# Side-chain swaps in a minibinder against a dienelactone hydrolase domain protein

The target is a dienelactone hydrolase domain-containing protein from Chloroflexota.

Target sequence: MLERVQAPVLEIWGEDDQVVSVEDMRRLRGVLESNRKTYEFALFPGMPHGWMNSTMPGRYRPKETEQAWSMILDFMERVHAGEFPDDRVIWRFQSNIALDYDFTKKVRLA

Starting binder: MTRDAFIIITGLPEPVAFPVRRNGDEYTSIADNPSGIRLRIIRGPTARFEIVDEDGRVLSRSVRPLRRRS

The two are predicted to dock like this:
Amino acid sequence: MLERVQAPVLEIWGEDDQVVSVEDMRRLRGVLESNRKTYEFALFPGMPHGWMNSTMPGRYRPKETEQAWSMILDFMERVHAGEFPDDRVIWRFQSNIALDYDFTKKVRLA
Amino acid sequence: MTRDAFIIITGLPEPVAFPVRRNGDEYTSIADNPSGIRLRIIRGPTARFEIVDEDGRVLSRSVRPLRRRS
């Protein structure tokens, strides 16, 4: 359960995913914040369900998938560089694709 | 010295949460999740990435290793 996570969390998220809703994202964020867990959320505008899955040619978005992998690698490197110390909680919303996207206005994040 | 990270990816057939650990030149998922999906990142001058399902099918992979100089 995420309440027991003792590691920083990165979440990769597609805006137009019909399986994982904005409300599901808000719920997950609430759990992490209530339990004082460090997180970074990365929202990818316009991405449908299955967009990182290369076996779904109608859904797969190779350019955006490469961007997501770069973000994952960067996150892992920052974790191992000590940028997420145990005595601090960091909450960050990030998007490489739409830097001006205001996720909080659209999803009303707490 | 090893720090775990928790990566949640929703762009797969179902959302998957990966506890990931550095293991030498790799970052690898360190526990089976209920779906059996595994994640691996091979570090180096050209990084390579794989997500593989329980049947060995590649769900996501860099088609060509990323080449970036830090």

Every structure and effect described here is a computed prediction, with no experiment to confirm it.

1. Swapped into the starting binder, our first reference, F49→A boosts predicted binding. The phenylalanine, on strand 5, lies against target W69 and L73. Alanine keeps only W69, while binder L66 picks up L73, so removing the ring may let its neighbours settle against this target helix. The mutant becomes the reference.

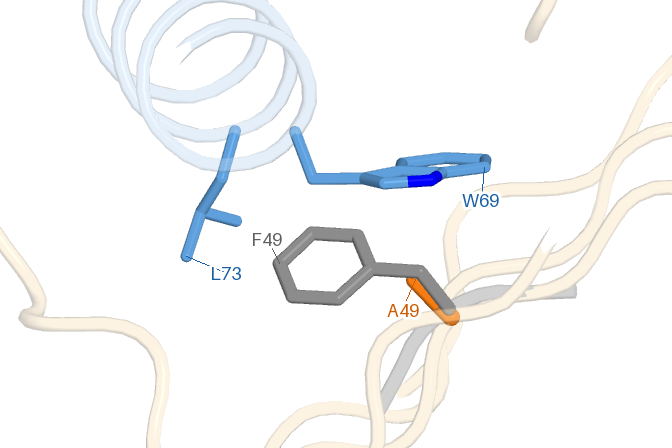
F49→A beside target W69 and L73, with the old side chain gray, the new one orange and target residues blue. Only one of the repeated predictions is pictured each time, with dashes for its possible hydrogen bonds; a bond that most other predictions lack is treated as absent in the text.

2. With L12→D and R61→K, the binder is predicted to bind as before. The loop leucine rests on target M52, whereas aspartate only grazes target V19 and H49, and nearby hydrogen bonds to the target backbone are lost. On strand 6, lysine is as peripheral as arginine. Neither swap is kept.

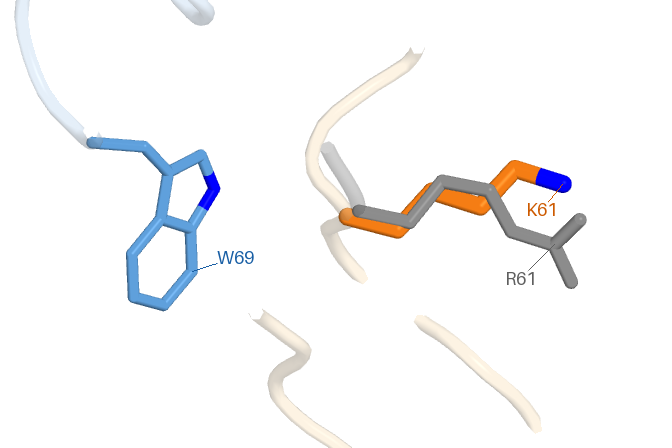
R61→K near target W69.

3. If we introduce L39→N, we see looser binding in the model. Leucine on strand 4 meets the ring of target W69, but asparagine finds no lasting partner. A polar amide is probably a poor cover for that broad aromatic surface, and L39 stays.

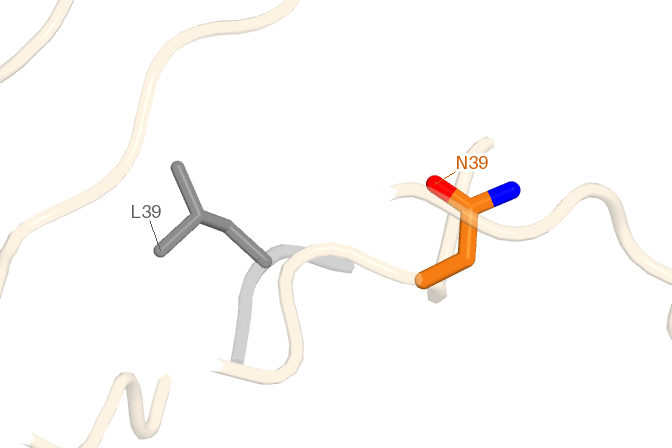
L39→N, with the old binder laid onto the new pose and no target residue close enough to draw.

4. Made together in the reference, G11→A and A49→V impair predicted binding. Alanine keeps the loop's backbone hydrogen bonds to target W51 and M52 and now presses against both, while valine regains target L73. Meanwhile binder R3 loses its hydrogen bond to target F84 and its salt bridge to target D86. Added bulk at either site could shift the fit, but we cannot tell which matters, and both swaps are dropped.

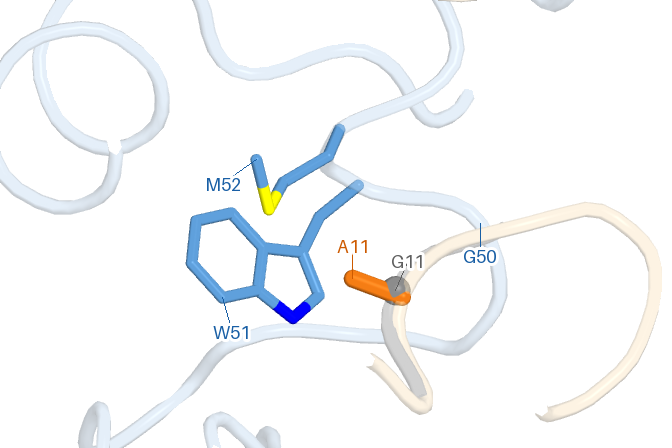
G11→A with target G50, W51 and M52.

5. Carrying Y27→H, the binder is expected to bind far less readily. The strand 3 tyrosine lies across target L73, M76 and E77 and hydrogen-bonds to E77. Histidine holds none of these contacts, presumably because its shorter ring cannot supply the same reach and nonpolar surface. Tyrosine stays.

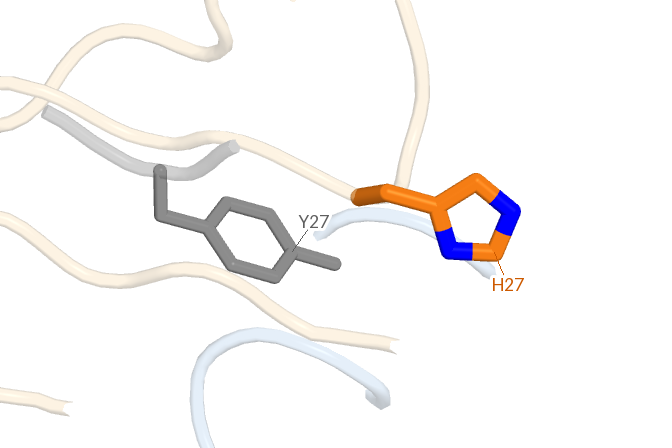
Y27→H, with the old binder superposed on the new pose and no target residue within drawing range.

6. If we make F6→Y, predicted binding holds steady. Either ring on strand 1 sits against target L2, V5 and V9, and the backbone still pairs with target P8 and L10. The hydroxyl gains no partner, and the reference is unchanged.

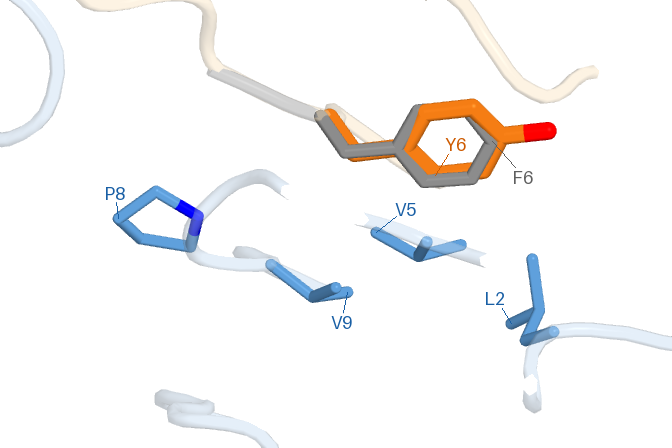
F6→Y among target L2, V5, P8 and V9.

7. Placed in the reference, I37→Y strengthens computed binding. Neither residue at this loop position makes a persistent contact with the target, so the contacts do not explain the gain. Y37 is carried forward.

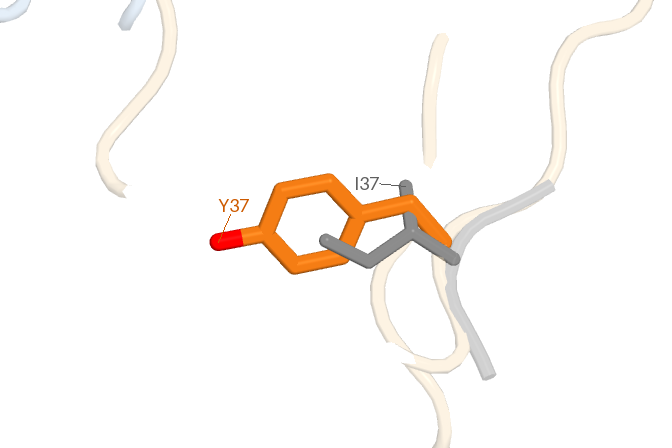
I37→Y, with no target residue near enough to show.

8. With I7→L, the binder is modelled to bind as it did. Both isomers reach from strand 1 into the hydrophobic patch of target L10, I72, F75 and M76, which seems to accept either branching pattern. The reference keeps isoleucine.

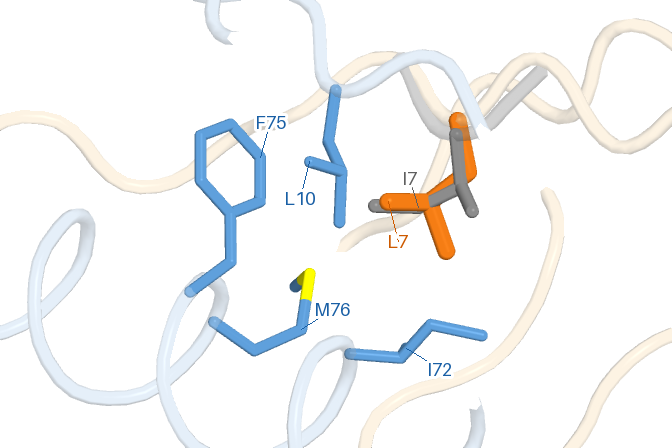
I7→L against target L10, I72, F75 and M76.

9. If we introduce F6→L and I7→L together, the prediction is tighter binding. In the current reference, the ring of binder F6 rests only on target V9; leucine reaches V5 as well and preserves the backbone pairing. Binder L7 keeps the isoleucine's partners. Since I7→L alone is neutral, the gain probably comes from F6→L, by itself or in concert with L7, perhaps because a smaller aliphatic group fits more snugly. Both swaps enter the reference.

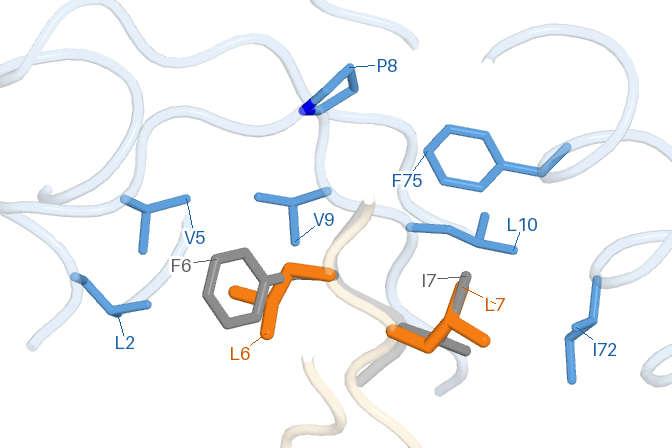
F6→L and I7→L with target L2, V5, P8, V9, L10, I72 and F75.

10. Swapped into the reference, D4→Y weakens predicted binding. Both loop residues merely skim target A7, P8 and V79. Next door, however, binder R3 lets go of target P8, F84 and D86, which may cost more than binder R43 gains by reaching target H80. D4 stays.

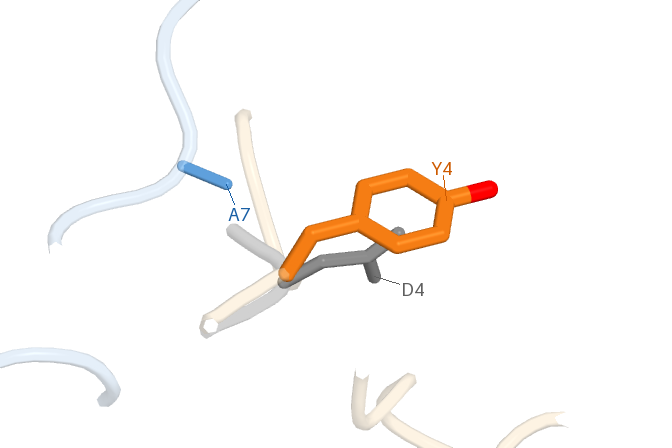
D4→Y near target A7.

11. Bearing V63→T, the binder is expected to bind about as readily as before. Valine on strand 6 has no stable target contact, while the threonine hydrogen-bonds to target E66. Binder R64 loses its bond to the E66 backbone and its packing with target S70 and L73, so the changes may cancel. The swap is not kept.

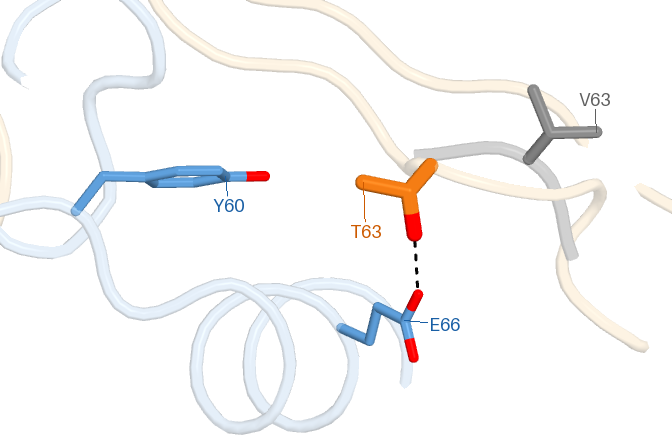
V63→T with target Y60 and E66, the old binder laid onto the new pose.

12. If we combine A5→I and S62→G, modelled binding loosens. Isoleucine on strand 1 adds target F75 to the alanine's contacts with M76 and V79. Glycine on strand 6 gives up the serine's hydrogen bond to target E66 and most of its contact with target W69. Crowding at the first site and lost contact at the second are both plausible causes, and neither swap goes forward.

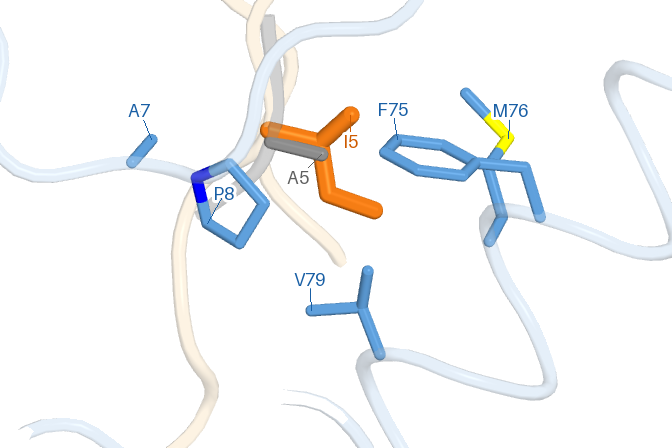
A5→I among target A7, P8, F75, M76 and V79.

13. Put into the reference, R64→L leaves predicted binding about the same. This strand 6 arginine forms a salt bridge with target E66 and hydrogen bonds to E66 and S70. Leucine instead lies along target W69, S70 and L73, apparently an even trade of polar bonds for nonpolar contact. R64 remains.

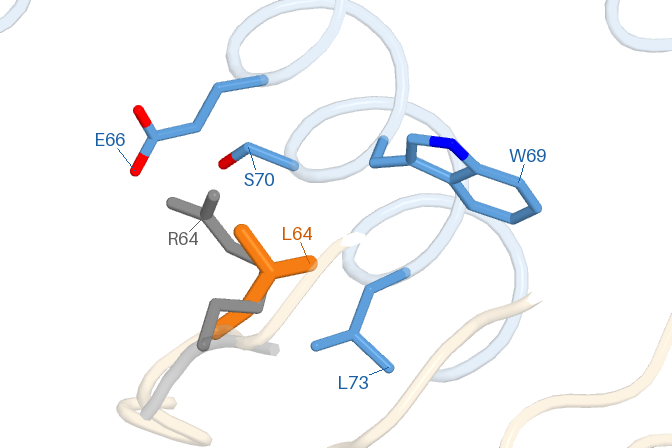
R64→L beside target E66, W69, S70 and L73.

14. With I8→Y and Y27→R, the binder is predicted to bind far less readily. Y8 preserves strand 1's backbone pairing with target L10 and I12, and its side chain exchanges target V9 for W13 and L28. R27 loses the tyrosine's whole hold on target M76 and E77. The resemblance to Y27→H makes position 27 the likelier cause, although I8→Y is not tested alone. Both are discarded.

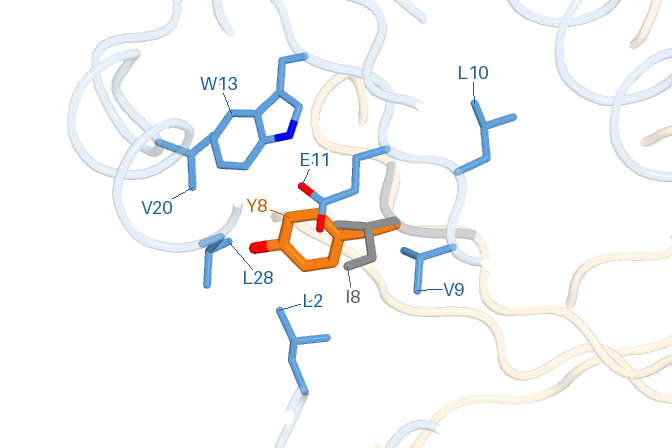
I8→Y with target L2, V9, L10, E11, W13, V20 and L28.

15. If we introduce I9→T, we see looser computed binding. Isoleucine at the end of strand 1 leans on target M52, whereas threonine only brushes it and target I12. Binder L7 also loses target F75 and M76. The smaller, more polar side chain probably seats the strand less well, so I9 stays.

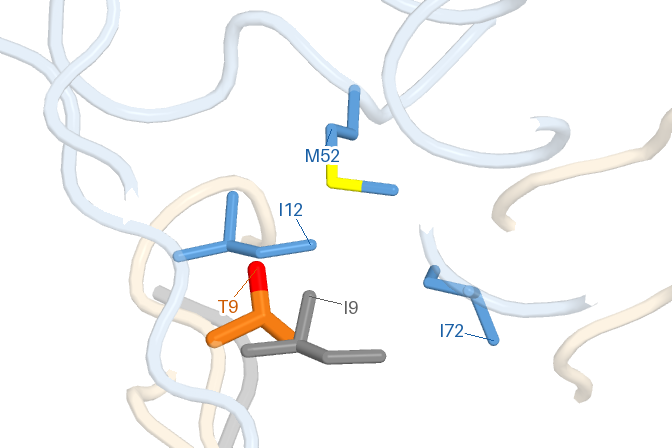
I9→T near target I12, M52 and I72.

16. Made in the reference, R22→L impairs predicted binding. The strand 2 arginine both touches and hydrogen-bonds to target H80, and leucine can keep only the touch. Binder R3 also leaves target P8, F84 and D86 for H80. Either loss could account for the result, and R22 is retained.

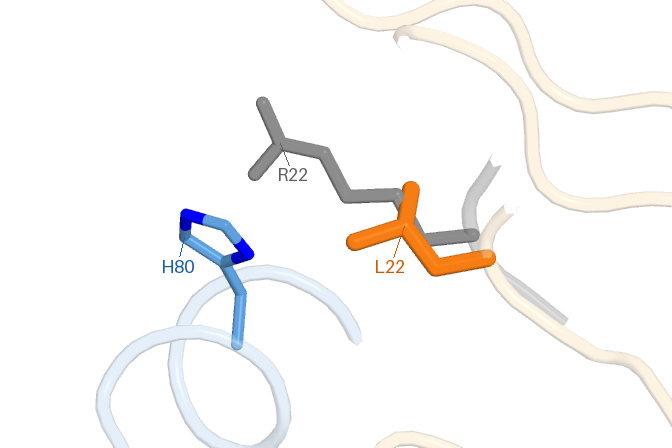
R22→L beside target H80.

17. Carrying L59→F, the binder is expected to bind less readily. The strand 6 backbone still pairs with target S54, but the ring loses the leucine's contact with target N53, and binder R64 slips from target L73 and the E66 backbone. The ring may fit poorly against this target loop, and it is not kept.

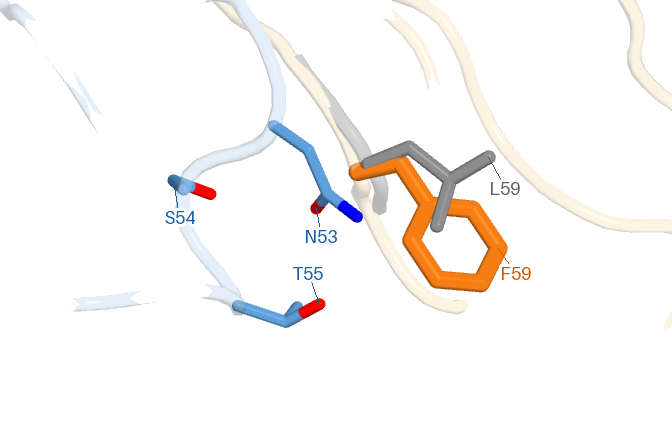
L59→F with target N53, S54 and T55.

18. If we introduce L59→T, the model gives looser binding. Threonine keeps both target N53 and the pairing with target S54, so losing N53 cannot explain both mutants at this position. Leucine's size and shape may suit the site, but the contacts do not show why. L59 stays.

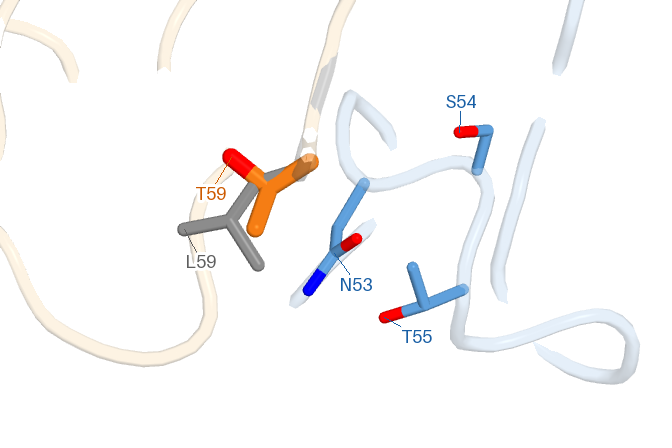
L59→T with target N53, S54 and T55.

The best design overall is mutant 9, which carries F6→L, I7→L, I37→Y and F49→A. Its predicted binding is far better than that of the starting binder, and its interface is modelled with confidence.

Final binder: MTRDALLIITGLPEPVAFPVRRNGDEYTSIADNPSGYRLRIIRGPTARAEIVDEDGRVLSRSVRPLRRRS

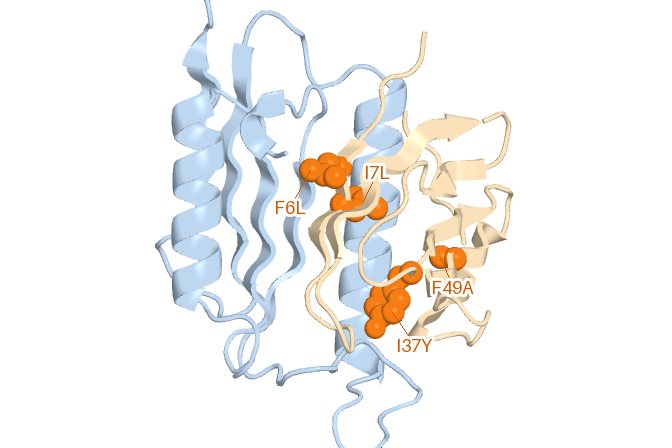
The final complex, with the target pale blue, the binder pale orange and side chains that differ from the start as orange spheres.

The predictions favor a binder whose first strand and following loop pair, backbone to backbone, with target P8, L10, I12, W51 and M52. Medium aliphatic side chains suit that strand: leucine at 6 against target V5 and V9, leucine or isoleucine at 7 against target L10, I72, F75 and M76, and isoleucine at 9 against target M52. Around target W69 they favor a nonpolar surface made of binder L39, I41 and I51, with a small residue at 49. The clearest preference is for tyrosine at binder position 27, which both lies against and hydrogen-bonds to target M76 and E77.

At the edges, the models favor binder R22 on target H80, leucine at binder position 59 and, for reasons the contacts leave open, tyrosine at 37. Binder R3's links to target F84 and D86 also look worth preserving, since several poorer mutants lose them, while binder positions 12, 61, 63 and 64 tolerate the swaps tried. The changes to avoid in the binder are replacing Y27, putting polar residues at 9 or 39, removing the hydrogen bond at 22, and placing tyrosine at 4 or phenylalanine or threonine at 59. Extra bulk at 5 or 11 and glycine at 62 are suspect too, though only on the evidence of paired swaps.